Nanobody variants against a bacterial helix-turn-helix regulator

The target is a bacterial helix-turn-helix transcriptional regulator. Its site is a mostly helical surface, with an adjoining loop, where hydrophobic side chains lie beside glutamates.

Target sequence: MEKMNKEIREYDKDVQFEIGQRIQKMRLKNNMKSIELAVELGITKNQMSRIENGRANCTIPQLFIMSQIFDCSSDYLMFGRKDKQENTLSLAQREAILKLLERCI

Starting nanobody (VHH) sequence: EVQLVESGGGLVKPGGSLRLSCAASGFTLSDNRNFWFRQAPGKEREFVSAIVPSGKTYYADSVKGRFTISRDNAKNSLYLQMNSLRAEDTAVYYCVTSIFPSGRLRRYWGQGTLVTVSS

Folding the sequences together gives this model.
Amino acid sequence: MEKMNKEIREYDKDVQFEIGQRIQKMRLKNNMKSIELAVELGITKNQMSRIENGRANCTIPQLFIMSQIFDCSSDYLMFGRKDKQENTLSLAQREAILKLLERCI
Amino acid sequence: EVQLVESGGGLVKPGGSLRLSCAASGFTLSDNRNFWFRQAPGKEREFVSAIVPSGKTYYADSVKGRFTISRDNAKNSLYLQMNSLRAEDTAVYYCVTSIFPSGRLRRYWGQGTLVTVSS
Repeated sequence: MEKMNKEIREYDKDVQFEIGQRIQKMRLKNNMKSIELAVELGITKNQMSRIENGRANCTIPQLFIMSQIFDCSSDYLMFGRKDKQENTLSLAQREAILKLLERCI
Repeated sequence: EVQLVESGGGLVKPGGSLRLSCAASGFTLSDNRNFWFRQAPGKEREFVSAIVPSGKTYYADSVKGRFTISRDNAKNSLYLQMNSLRAEDTAVYYCVTSIFPSGRLRRYWGQGTLVTVSS
């Protein structure tokens, strides 16, 4: 069981379906009809449906556009890993980082 | 500066026709995704039509066959020809463009033009 985590997971139809479902979830969260997203991606409404239902892949340029439209990480779309609310540094952490950067300049 | 200015709205009887125009400045329409959206009183905005840089057109099912989107690249203008108008088409119509000026999607909206379809 644990050894599967060290191997490269194959890109199969289950992966394709999971990605499509996350795209659809984010589209709906952003109050977008499928045709609106299709326009932004430069594809047909039918191809948008195929992508969301796991019958076609999105392209890398399409993933690039969607991560910006949805304001989410491409890691979420591809792997289902949610972004952590990590980028808020405390004041003390910011001061420590700045002191380290001063030593490198 | 990006500006979109709609015109051509007005009162029209059911079955009539109207042509909306959108003059764009500060950017090139044909390099970007261009939309018509509409919003009826008390309702959410609704996609109507789009044209993309390749010239491919998109229509909502509710307007397909009655509305035609077009673009005049020389005039940097977007158009919506609306035929066989119905009461349900009454709304404020917006010209909208999606631009990626800094790697982030930005949507720019015009002020809107009112279309009223009423006997």

All structures and outcomes here are computational predictions of the interface, not measurements. Numbering is sequential along each chain, and every mutation is in the binder.

The first mutant combines p.Ala50Val in CDR2 with p.Phe100Asn in CDR3. Ala50 rests against target Val39, and Phe100 against target Ile65 and Gln68. The pair is predicted to destabilize the complex severely. No reliable pose emerges. Crowding at position 50 or loss of the aromatic ring could each be responsible.

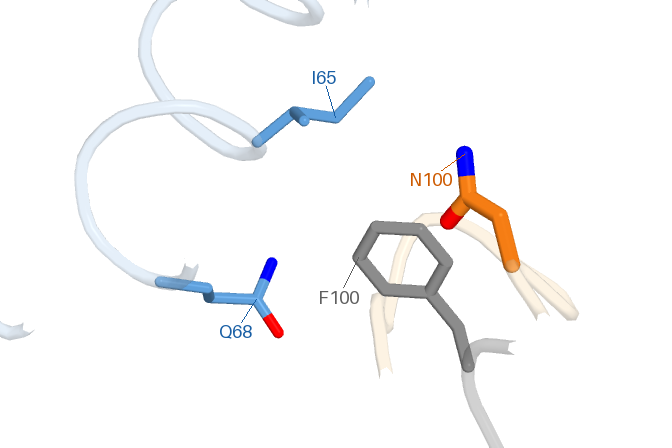
The p.Phe100Asn site beside target Ile65 and Gln68, with the old side chain gray, the new one orange and target residues blue. Only one of the repeated predictions is pictured each time, with dashes for its possible hydrogen bonds; the text counts only contacts that most of the models share.

In CDR3, p.Arg104Gln replaces an arginine that only grazes target Gln68. The binder is expected to bind about as tightly, and the parent sequence stays. Glutamine makes the same marginal contact, suggesting that the charge adds little.

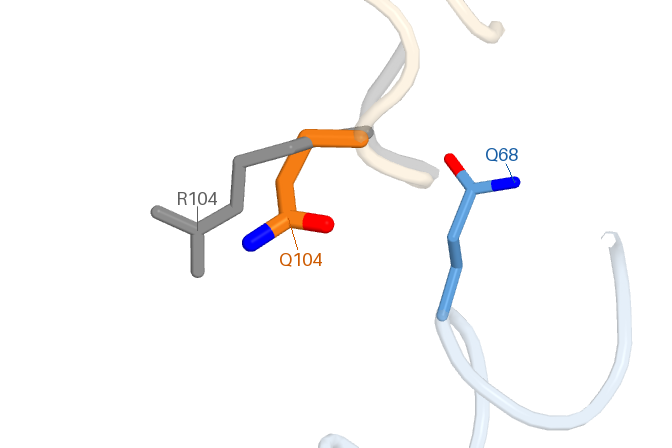
The p.Arg104Gln site with target Gln68.

The mutation p.Ser98Lys replaces a CDR3 serine that hydrogen-bonds to target Glu40. Modelled with the target, this mutant seems a weaker binder. It cannot be placed with confidence, but lysine may be too long here despite its complementary charge.

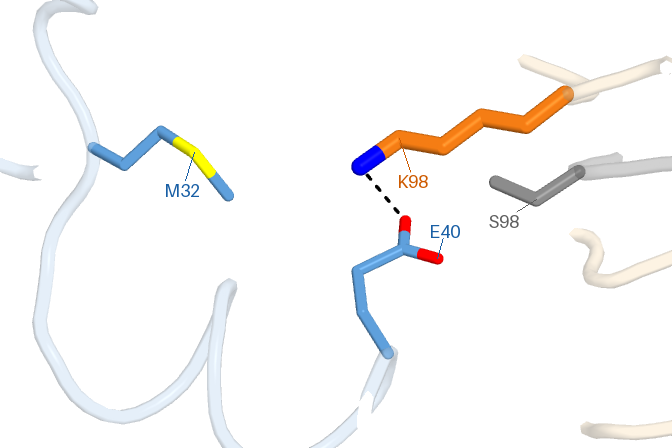
The p.Ser98Lys site with target Met32 and Glu40.

In CDR2, p.Lys56Arg changes a residue that brushes target Ile43 and Thr44. The computed complex seems more tightly bound, and this becomes the parent sequence. Arginine also skims target Gly42, while binder Val52 gains packing against target Val39. Its broader charged group may help seat CDR2.

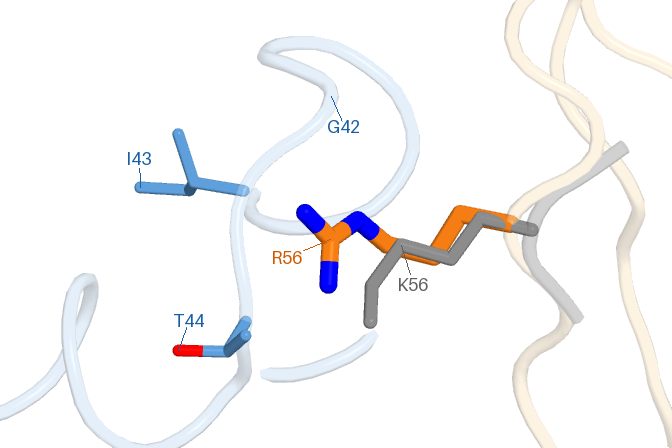
The p.Lys56Arg site with target Gly42, Ile43 and Thr44.

Also in CDR2, p.Tyr58Leu replaces a tyrosine that covers target Ile35, Ala38, Val39 and Ile43 and hydrogen-bonds to the Ile43 backbone. The predicted outcome is a much less stable complex. The pose is uncertain, but leucine lacks both the ring and the hydroxyl, which probably explains the loss.

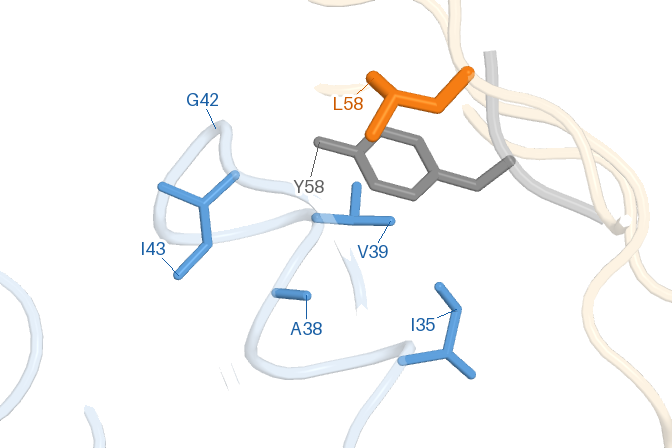
The p.Tyr58Leu site with target Ile35, Ala38, Val39, Gly42 and Ile43.

The next mutant pairs p.Arg56Ile with p.Ser98Lys, altering the light contact with target Gly42 to Thr44 and the hydrogen bond to target Glu40. It is expected to bind far less tightly. Ile56 has no steady partner, and binder Val52 leaves target Val39. Lys98 forms a salt bridge with Glu40, but binder Phe35 and Arg107 lose their contacts with that glutamate. The new ion pair may cost more than it supplies, although both mutations could contribute.

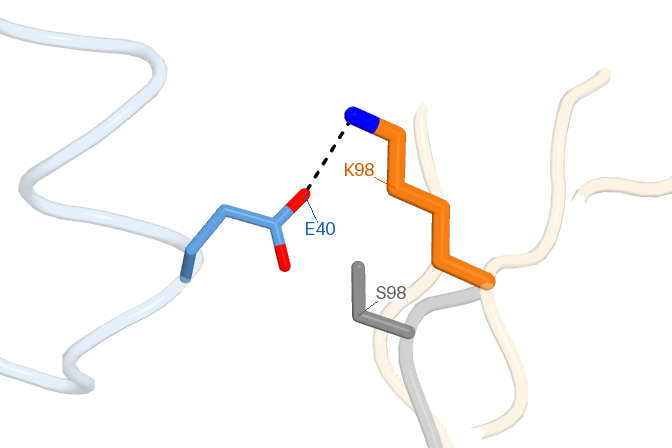
The p.Ser98Lys site in the double mutant, with target Glu40.

In CDR3, p.Arg107Ser replaces an arginine that forms salt bridges with target Glu36 and Glu40. The modelled mutant appears to be a weaker binder. Serine makes no lasting contact, presumably being too short and uncharged, and Arg33 in CDR1 loses its hydrogen bond to the Glu40 backbone.

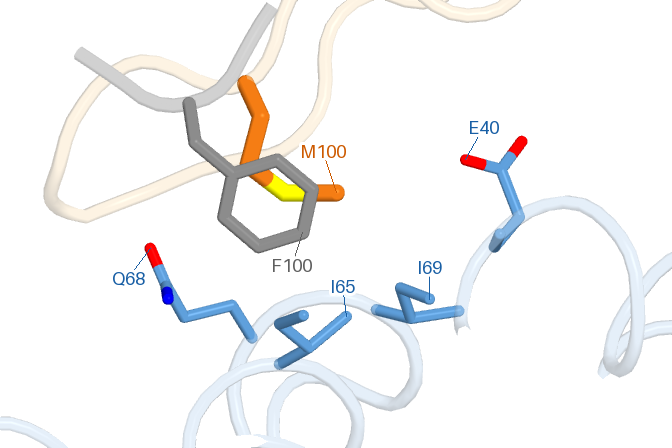
The p.Phe100Met site with target Glu40, Ile65, Gln68 and Ile69.



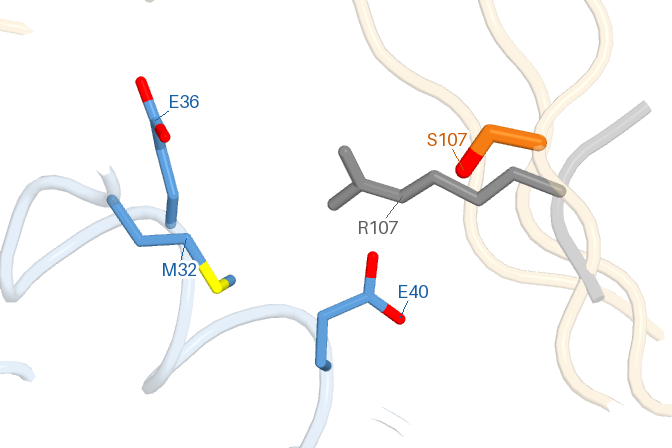
The p.Arg107Ser site with target Met32, Glu36 and Glu40.

Tried immediately before p.Arg107Ser, on the same parent sequence, p.Phe100Met replaces the ring lying against target Ile65 and Gln68. The computed complex seems about as tightly bound, and the mutation is not kept. Methionine still packs against Ile65, and binder Arg104 gains a salt bridge with target Asp71, so a ring may be dispensable here.

Two CDR3 mutations come together in p.Ile99Leu and p.Arg104Gly. Ile99 has no steady target contact, and Arg104 grazes target Gln68. They are predicted to stabilize the complex, and both enter the parent sequence. Their own contacts hardly change, but binder Leu105 gains packing against target Glu40 and Leu91, and binder Arg106 against target Leu98. The loop may settle differently, though neither mutation can be credited alone.

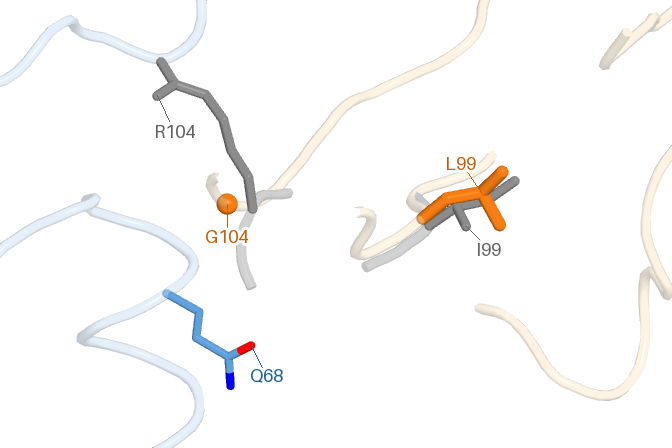
The p.Arg104Gly and p.Ile99Leu sites with target Gln68, the old binder laid onto the new pose.

Another mutant combines p.Tyr58Phe with p.Arg106Leu. Tyr58 bonds to the target Ile43 backbone and covers the neighboring hydrophobic patch, while Arg106 lies against target Leu98. The binder is expected to bind less tightly. Phe58 retains only packing against target Val39 and Ile43, whereas Leu106 touches target Arg94 and Leu98, and binder Tyr108 also reaches Leu98. The missing hydroxyl is a plausible cause.

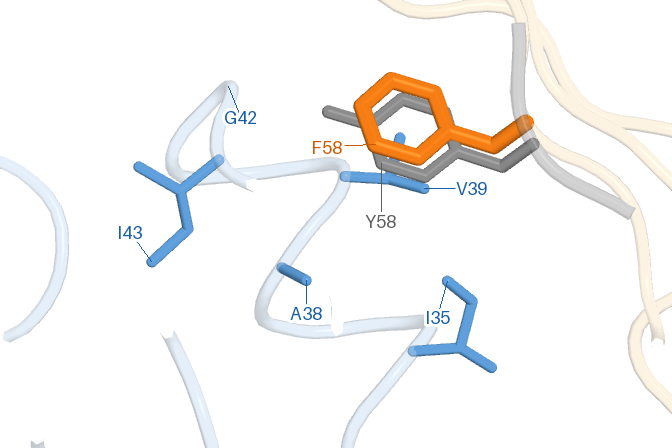
The p.Tyr58Phe site in the double mutant, with target Ile35, Ala38, Val39, Gly42 and Ile43.

On its own, p.Tyr58Phe changes the same tyrosine and leaves Arg106 in place. In the model, this mutant seems a far weaker binder than the parent sequence. The hydrogen bond disappears again, along with some packing by binder Val52, Leu105 and Arg106. The hydroxyl probably helps position the whole binder, and Leu106 appears to have softened its loss.

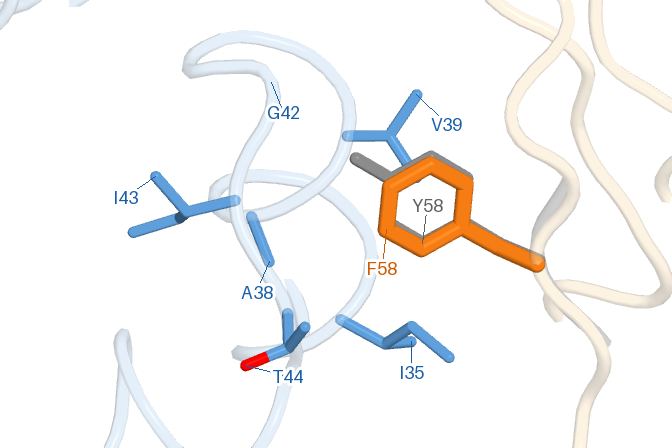
The p.Tyr58Phe site with target Ile35, Ala38, Val39 and Gly42 to Thr44.

The pair p.Arg33Tyr and p.Ser98Tyr changes two partners of target Glu40. Arg33 forms a salt bridge with it and packs against it and target Val39, while Ser98 supplies a hydrogen bond. The computed complex seems much more loosely bound. No dependable pose results, so lost charge and crowding by two rings remain only possible explanations.

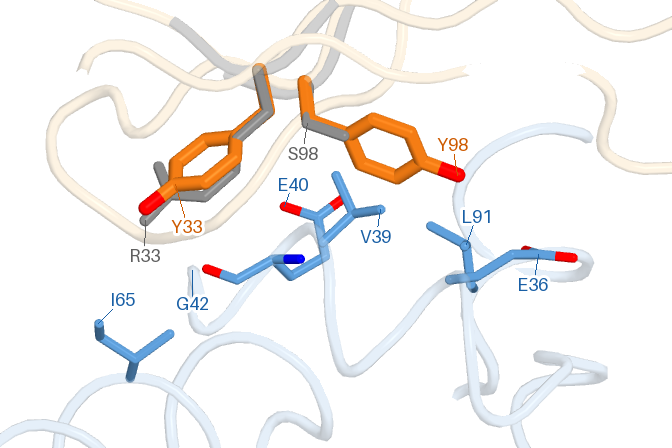
The p.Arg33Tyr and p.Ser98Tyr mutant laid onto the earlier pose, with target Glu36, Val39, Glu40, Gly42, Ile65 and Leu91.

Next, p.Arg56Lys accompanies p.Pro101Arg. Arg56 skims target Gly42 and Thr44, and Pro101 in CDR3 has no steady contact. The predicted effect is to destabilize the complex. Lys56 brushes only Thr44, Arg101 finds no partner, and binder Val52, Tyr58 and Leu105 each lose packing. This fits the earlier preference for arginine at position 56, though replacing proline may also matter.

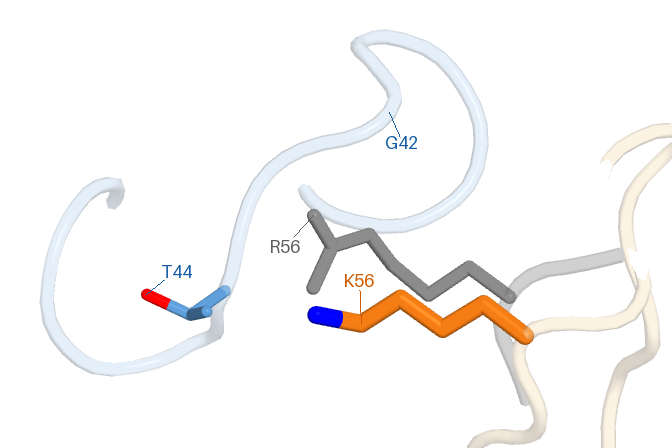
The p.Arg56Lys site with target Gly42 and Thr44.

The mutation p.Arg107Gly changes a residue that pairs with target Glu36 and Glu40 and now also rests on target Leu91. Binding is expected to be far weaker. Gly107 makes no steady contact, the pose shifts, and binder Phe35 and Leu105 lose packing. As the serine mutant also suggests, arginine probably anchors CDR3 to the acidic helix.

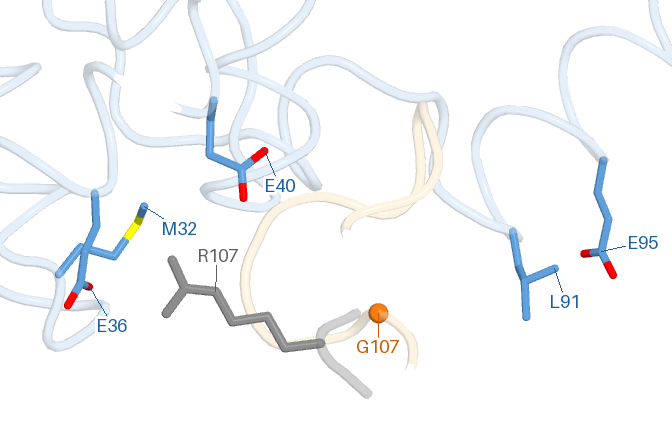
The p.Arg107Gly site with target Met32, Glu36, Glu40, Leu91 and Glu95.

In CDR3, p.Leu105Tyr replaces a leucine that sits against target Glu40, Ile69 and Leu91 and shares a backbone hydrogen bond with target Gln68. The modelled mutant seems a stronger binder and becomes the parent sequence. Tyrosine keeps the packing and hydrogen-bonds to Glu40, while binder Arg106 gains a salt bridge with target Glu102. These gains apparently outweigh several losses, including the Gln68 bond and the bridge from binder Arg107 to Glu40.

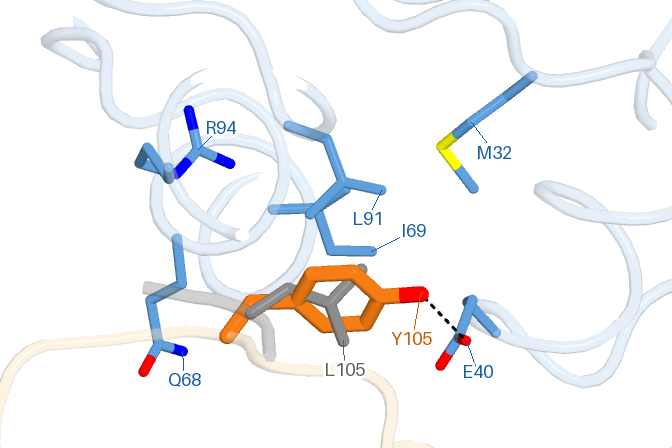
The p.Leu105Tyr site with target Met32, Glu40, Gln68, Ile69, Leu91 and Arg94.

The mutation p.Ser98Met replaces the serine hydrogen-bonded to target Glu40. The computed complex seems far more loosely bound. Methionine scarcely meets Glu40, and binder Arg33, Val52 and Phe100 each lose a contact. As with lysine, a longer side chain probably disturbs its neighbors.

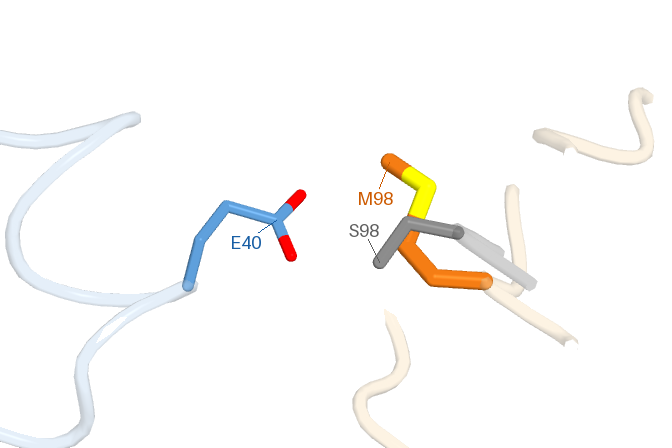
The p.Ser98Met site with target Glu40.

The best design carries p.Lys56Arg, p.Ile99Leu, p.Arg104Gly and p.Leu105Tyr. It has a confidently modelled interface and is predicted to bind far better than the start.

Final sequence: EVQLVESGGGLVKPGGSLRLSCAASGFTLSDNRNFWFRQAPGKEREFVSAIVPSGRTYYADSVKGRFTISRDNAKNSLYLQMNSLRAEDTAVYYCVTSLFPSGGYRRYWGQGTLVTVSS

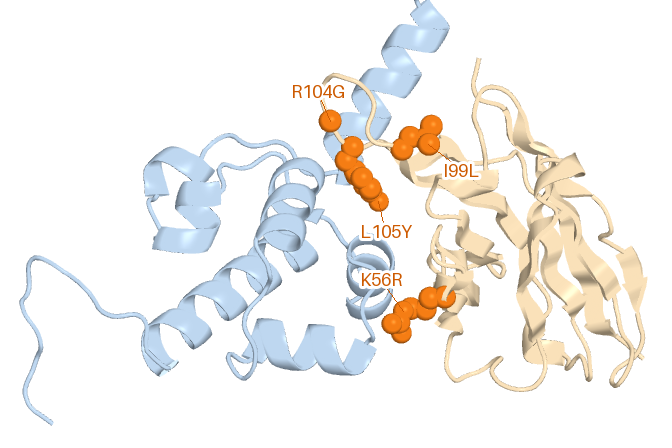
The whole final complex, with the target pale blue, the binder pale orange and side chains that differ from the start as orange spheres.

The predictions favor a binder that surrounds target Val39 with hydrophobic groups, here Phe35, Phe47, Ala50, Val52 and Tyr58. Position 58 needs tyrosine's hydroxyl for the target Ile43 backbone, and arginine is preferred at nearby position 56. Target Glu40 is best served by binder Arg33, a small Ser98 and Tyr105, which combines packing with a hydrogen bond. Binder Arg107 and Arg106 complement target Glu36 and Glu102, respectively, while position 100 accepts phenylalanine or methionine against target Ile65. The predictions argue against enlarging Ser98, removing the Tyr58 hydroxyl, or trading Arg107 for a small neutral residue.